User: A tryptophan on a strand of the ribosomal silencing factor RsfS, from Bacillota, marks the site this nanobody covers.

Target: MTSLEQARKIVQVMDSKKAKDIRLIKIEGISSLGDYFVVASASNTTQVKAIADEVEDEMTKLGLEPNRVEGRQSAQWILMDYYDVMVHVFLDEARSFYNLERLWSDAPQLDISDLLTQN

Starting nanobody: QVQLVESGGGLVQPGGSLRLSCAASGFKLSEYLMTWVRQAPGKGPEWIAVIHGPLVIYRTDSTKGRFTISRDNAKNTLYLQMTSLKPEDTALYYCAKDPPDGLDLKYRGPGTQVTVSS

Predicted starting complex, target first:
Amino acid sequence: MTSLEQARKIVQVMDSKKAKDIRLIKIEGISSLGDYFVVASASNTTQVKAIADEVEDEMTKLGLEPNRVEGRQSAQWILMDYYDVMVHVFLDEARSFYNLERLWSDAPQLDISDLLTQN
Amino acid sequence: QVQLVESGGGLVQPGGSLRLSCAASGFKLSEYLMTWVRQAPGKGPEWIAVIHGPLVIYRTDSTKGRFTISRDNAKNTLYLQMTSLKPEDTALYYCAKDPPDGLDLKYRGPGTQVTVSS
């Protein structure tokens, strides 16, 4: 399973949990942190944890375990390191404060409209 | 009881170096996002560097090559190594557990003053 396929699966899982403002950012060649960031947010810490838990559960079903998961206790910003794919689940206020996407504003954001549930 | 205590600030000449320390008690640094923040007189707080798992990020290019965030999990201590200091680096420096929030002062330390002046 390629890093892009993993990243797209994570987007689908986040959408299924009603995560907000899901972004897929290609960082390959720009950062040594991996190939992709997958970023989303939620309005409360319970939902932040729920999104992260579902991502972990679904990736485990695919035989994929993270190298590390950080920030789970406070759930202000949960980071899930899947080696080539770095998953970020933010509380809304934390996402605004750090503005992580601004730091990689030169990196392409990939079109994920085919992965999101239509209303 | 959660506590953060910063030290290592002081008066330094332009071009100088300082190493700031943030000793944590009541929680494990490795389980939380840890941030160095600075606040100059009359300005809002400005985060400088974040350490979160394998992720280390710096908010601006002006500090990226001069400041280094690190942690020692065995000592439960966060560090900010500062070099090539400039007068515009003058501020109160503090560490924060998680993203700093103006209403949640118990998750930051009182800070250590850094003054860069001739």
């Amino acid at each position: 399973m390629t890093s892009l396929e993993q990243a797209r699966k994570i987007v689908q899982v986040m959408d299924s949990k009603k995560a907000k403002d899901i972004r897929l950012i290609k960082i390959e060649g720009i950062s040594s942190l991996g190939d992709y960031f997958v970023v989303a947010s939620a309005s409360n810490t319970t939902q932040v944890k729920a999104i992260a838990d579902e991502v972990e559960d679904e990736m485990t079903k695919l035989g994929l375990e993270p190298n590390r998961v950080e920030g789970r206790q406070s759930a202000q910003w949960i980071l899930m390191d899947y080696y080539d794919v770095m998953v970020h689940v933010f509380l809304d206020e934390a996402r605004s404060f750090y503005n992580l996407e601004r730091l990689w504003s030169d990196a392409p954001q990939l079109d994920i409209s085919d992965l999101l549930t239509q209303n | 009881q959660v506590q953060l205590v910063e030290s290592g600030g002081g008066l330094v000449q332009p071009g100088g170096s300082l190493r700031l320390s943030c000793a944590a008690s009541g929680f494990k640094l490795s389980e939380y996002l840890m941030t160095w923040v600075r606040q100059a007189p009359g300005k809002g707080p400005e985060w400088i560097a974040v350490i979160h798992g394998p992720l280390v990020i710096y908010r601006t290019d002006s500090t990226k090559g001069r400041f280094t965030i690190s942690r020692d999990n065995a000592k439960n201590t966060l560090y900010l190594q500062m070099t090539s200091l400039k007068p515009e680096d003058t501020a109160l420096y503090y560490c924060a557990k998680d993203p700093p929030d103006g209403l949640d002062l118990k998750y930051r330390g009182p800070g250590t003053q850094v003054t860069v002046s001739s």

How should I read each step?

Expert: The structures are predictions, and the outcomes are computed from them rather than measured. Each mutation is made on the incumbent, the best design so far, and compared with it. Numbering runs sequentially along each chain, not by an antibody scheme.

User: Binder L55, in CDR2, rests on target L33, W77 and L79. What does L55M do?

Expert: Predicted binding stays level, so leucine remains. Methionine leaves target W77 but adds F37, M86, H88 and W104, perhaps an even trade of packing.

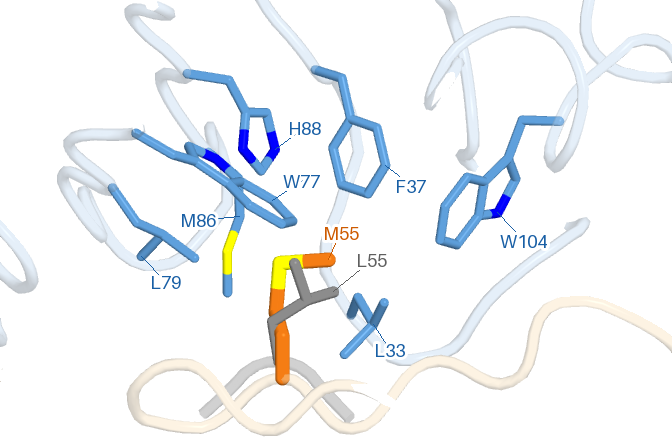
L55M, old side chain gray and new orange, with target residues including F37, W77 and W104 in blue. Here and below, any dashes link polar atoms that lie close in one sampled model; the description keeps to bonds found in a majority of the models.

User: And L55V, replacing the same leucine?

Expert: It is also expected to be neutral and is not kept. Valine touches target W77 and L79 but not L33. Gains elsewhere, including a salt bridge from binder R71 to target E70, may offset the losses.

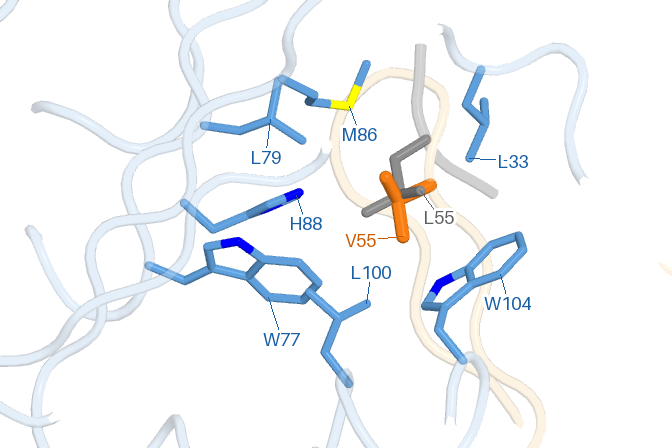
L55V with target L33, W77 and L79.

User: Binder S30, in CDR1, only grazes target E70. What about S30V?

Expert: It is predicted to stabilize the complex and becomes the incumbent. Valine lies against target E70 and forms a backbone hydrogen bond with G71, while binder E31 gains bonds to target Q73 and S74. The branched side chain may settle CDR1 against this target loop.

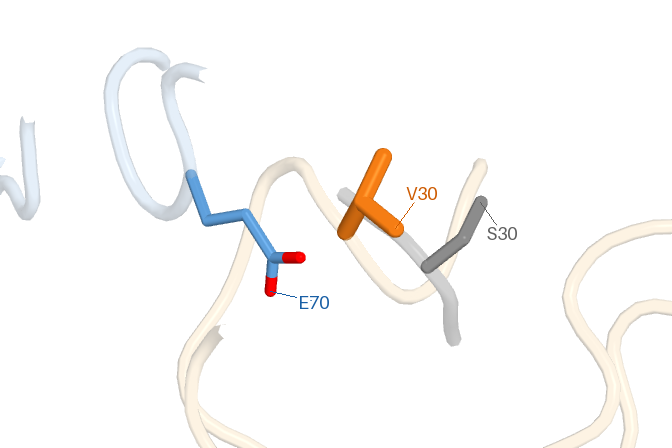
S30V with target E70.

User: In CDR3, binder P99 touches target F97. How does P99M fare?

Expert: The prediction hardly moves, so proline stays. Methionine meets target E93, A94 and F97, and its backbone bonds to Q76. Contacts lost at binder E31 and L55 may cancel that gain.

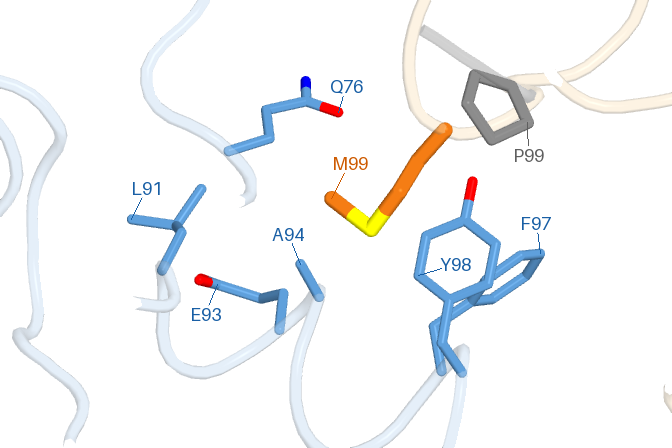
P99M with target Q76, E93, A94 and F97.

User: Binder L55 now contacts target L33, W77, L79 and M86. What about L55I?

Expert: That is expected to hurt and is dropped. The nanobody docks differently, with isoleucine on target E70, W77 and L79. The rearrangement may matter more than the side chain itself.

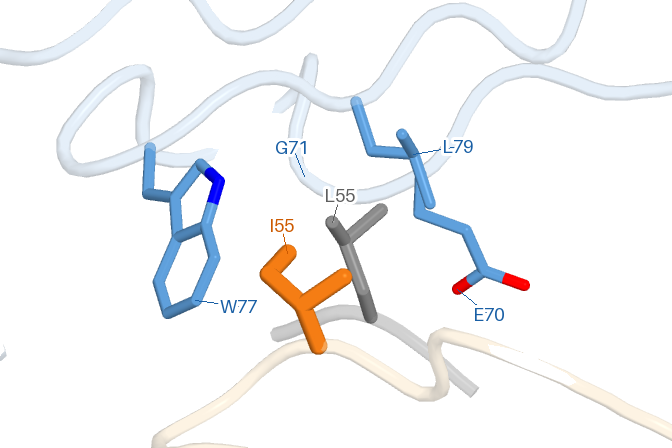
L55I with target E70, W77 and L79, the old binder overlaid on the new pose.

User: Its neighbor P54 sits against target L33, R68, L79 and M86. What does P54D do?

Expert: It is predicted to destabilize the complex, so proline remains. Aspartate forms a salt bridge with target R68 but gives up the packing, which suggests that charge is a poor substitute on this largely nonpolar patch.

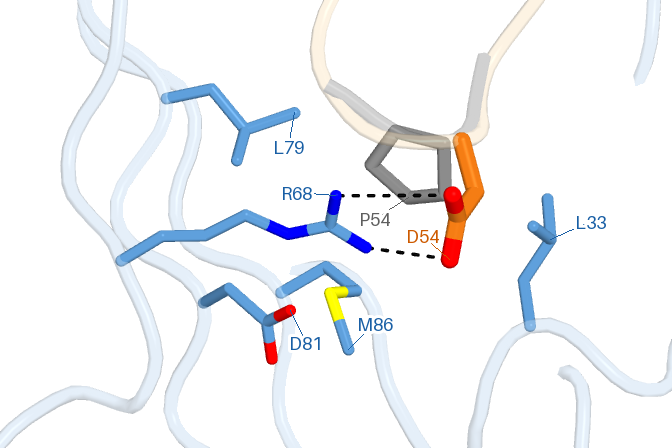
P54D with target L33, R68, L79 and M86.

User: In the incumbent, CDR1 residue T35 just brushes target Y98. And T35N?

Expert: This mutation is expected to help and is carried forward. Asparagine hydrogen-bonds to target Y98, probably because its amide reaches farther than threonine's hydroxyl.

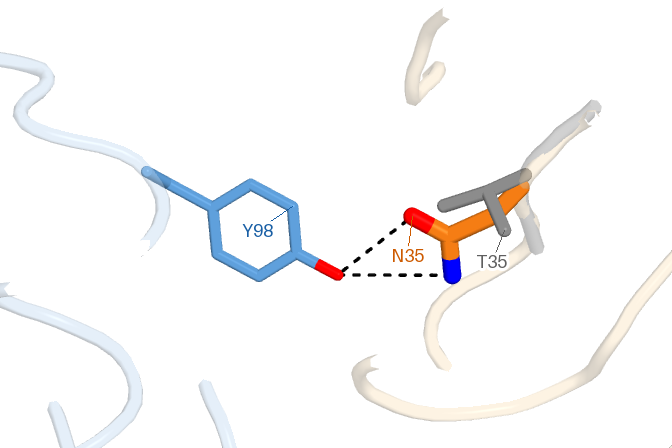
T35N with target Y98.

User: Binder Y32, in CDR1, leans on target Q73 and S74. What happens with Y32K?

Expert: The complex is predicted to be strongly destabilized, and tyrosine stays. Lysine finds no lasting partner, the nanobody shifts, and binder E31 and W47 lose contacts. The flat ring probably braces the target loop as a flexible, charged chain cannot.

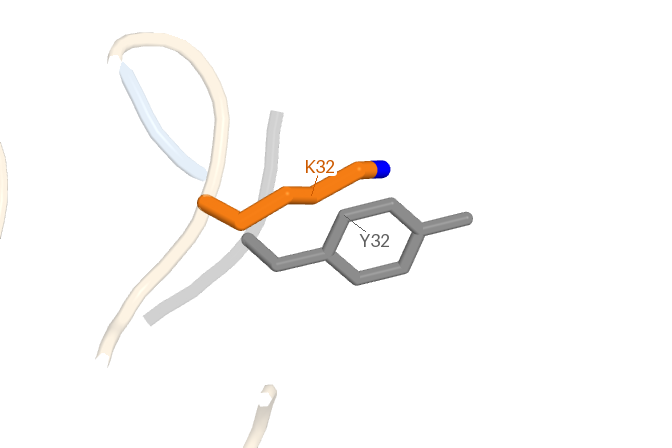
Y32K, with the old binder overlaid on the new pose.

User: Binder L55 still touches target L33, W77, L79 and M86. What does L55I do with T35N present?

Expert: Here it is expected to make no real difference, and leucine is retained. Isoleucine meets target W77, M86 and H88, apparently comparable packing in this background.

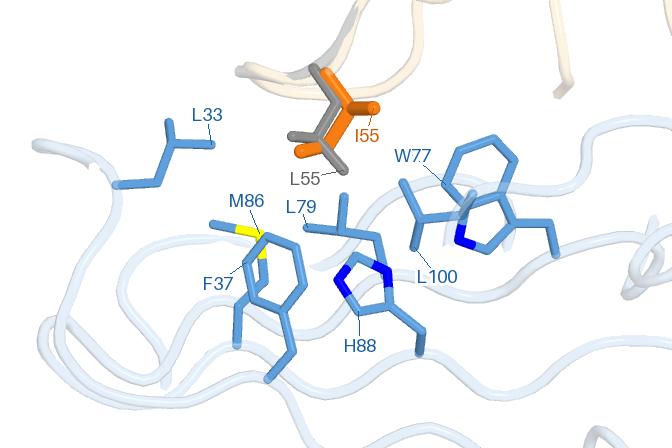
L55I with target W77, M86 and H88.

User: Binder H52, in CDR2, contacts target E70, W77 and L79 and hydrogen-bonds to the W77 backbone. What about H52L?

Expert: Modelled binding is about the same, so histidine stays. Leucine keeps those neighbors without the hydrogen bond, and nonpolar packing may make up for it.

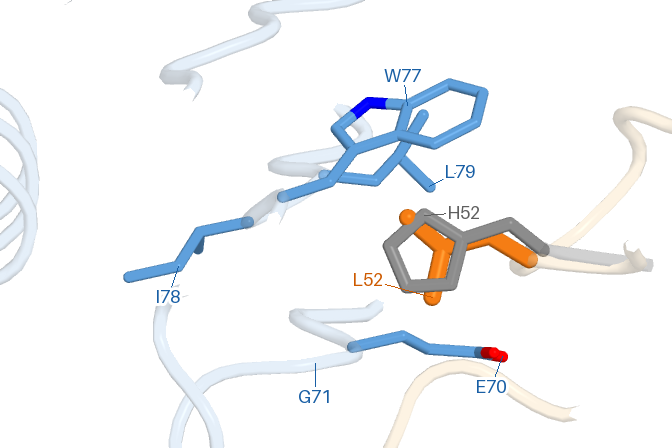
H52L with target E70, W77 and L79.

User: Binder P100, in CDR3, rests on target F97. And P100L?

Expert: It is expected neither to help nor to hurt, and the incumbent stands. Leucine touches target Q76 and A94 instead, seemingly an equal exchange.

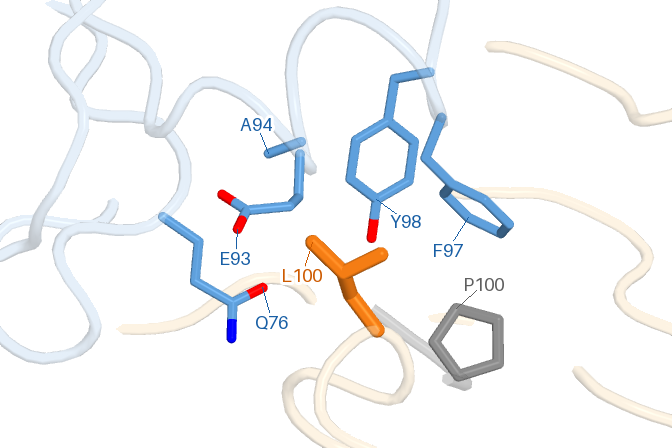
P100L with target Q76, A94 and F97.

User: The binder's own L33, in CDR1, lies against target Q76, W77 and Y98. How does L33M fare?

Expert: It is expected to hurt and is set aside. Methionine has the same partners, so they do not explain the result, though a lost backbone bond between binder E31 and target Q73 may contribute.

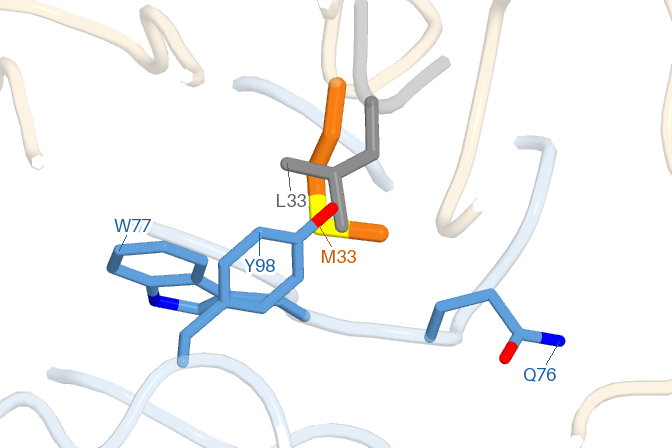
L33M with target Q76, W77 and Y98.

User: Binder P99 now touches target Q76 and Y98. What does P99M do on this incumbent?

Expert: This time it is predicted to stabilize the complex, and it is kept. Methionine again reaches target E93, A94 and F97, with a backbone bond to Q76. The earlier losses elsewhere do not recur, perhaps because binder N35 steadies the interface.

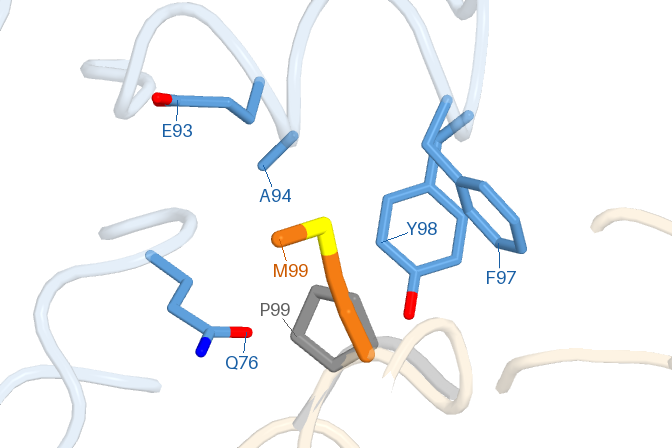
P99M with target Q76, E93, A94 and F97.

User: With that in place, binder L55 contacts target W77 and M86. And L55I here?

Expert: Predicted stability is essentially unchanged, so leucine stays. Isoleucine keeps both partners and adds target H88, which apparently offers little.

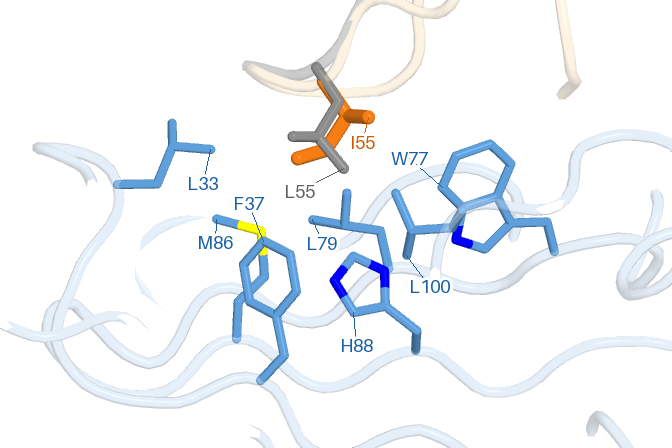
L55I with target W77, M86 and H88.

User: Binder M34, in CDR1, has no consistent contact with the target. What about M34N?

Expert: It is expected to help and joins the incumbent. Asparagine has no steady partner on the target either, so contacts cannot explain this. An effect on loop shape is possible.

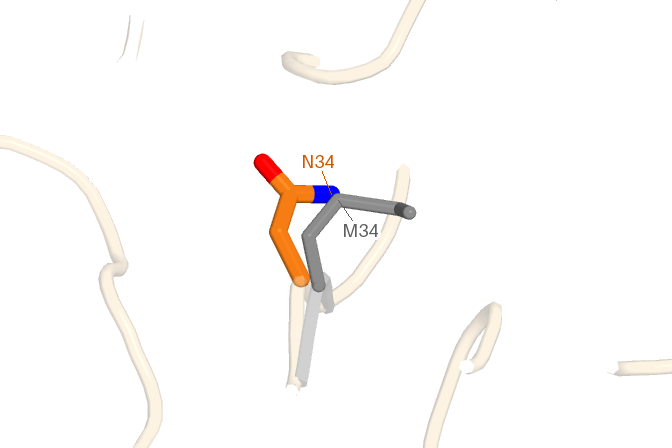
M34N, with no target residue near enough to draw.

User: Binder H52 still sits against target E70, W77 and L79, bonded to the W77 backbone. What does H52W do?

Expert: It is expected to hurt severely, and histidine remains. No reliable docking arrangement emerges, so new contacts cannot be described. Tryptophan is probably too bulky for a space that accepts histidine or leucine.

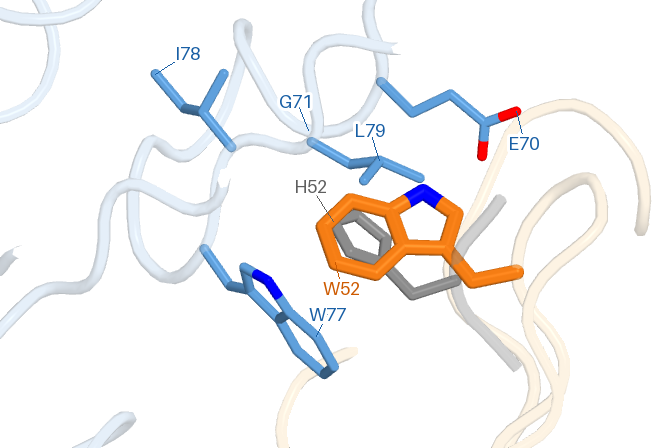
H52W with target E70, W77 and L79.

User: Which design comes out best overall?

Expert: The one carrying S30V, M34N, T35N and P99M, which is predicted to form a far more stable complex than the start.

Its sequence: QVQLVESGGGLVQPGGSLRLSCAASGFKLVEYLNNWVRQAPGKGPEWIAVIHGPLVIYRTDSTKGRFTISRDNAKNTLYLQMTSLKPEDTALYYCAKDMPDGLDLKYRGPGTQVTVSS

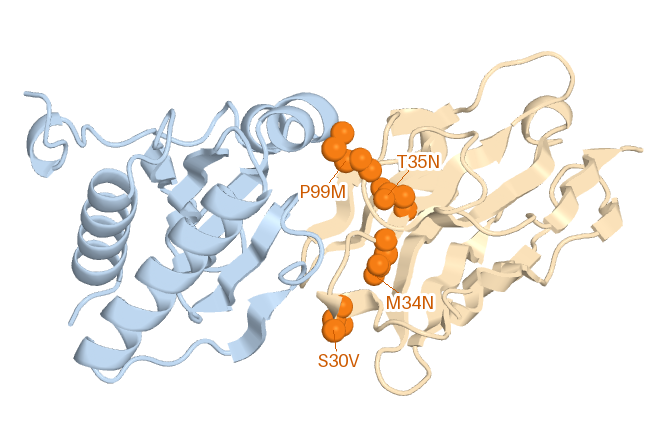
The final complex, target pale blue and binder pale orange, with side chains that differ from the start as orange spheres.

User: What does this target want from a binder?

Expert: The predictions favor nonpolar cover for the target strands around W77, L79 and M86, supplied by a medium-sized residue at binder position 52, proline at 54 and an aliphatic side chain at 55, where nothing tried beats leucine. Along the target's E70 to S74 stretch, they favor valine at binder position 30, backbone hydrogen bonds from 30 and 31, and tyrosine at 32. Against the target helix bearing F97 and Y98, they favor leucine at binder position 33, a hydrogen-bonding asparagine at 35 and, with that present, methionine at 99. Asparagine at 34 seems to help indirectly.

They disfavor lysine at binder position 32 and tryptophan at 52 most strongly, followed by aspartate at 54, methionine at 33 and, in one background, isoleucine at 55.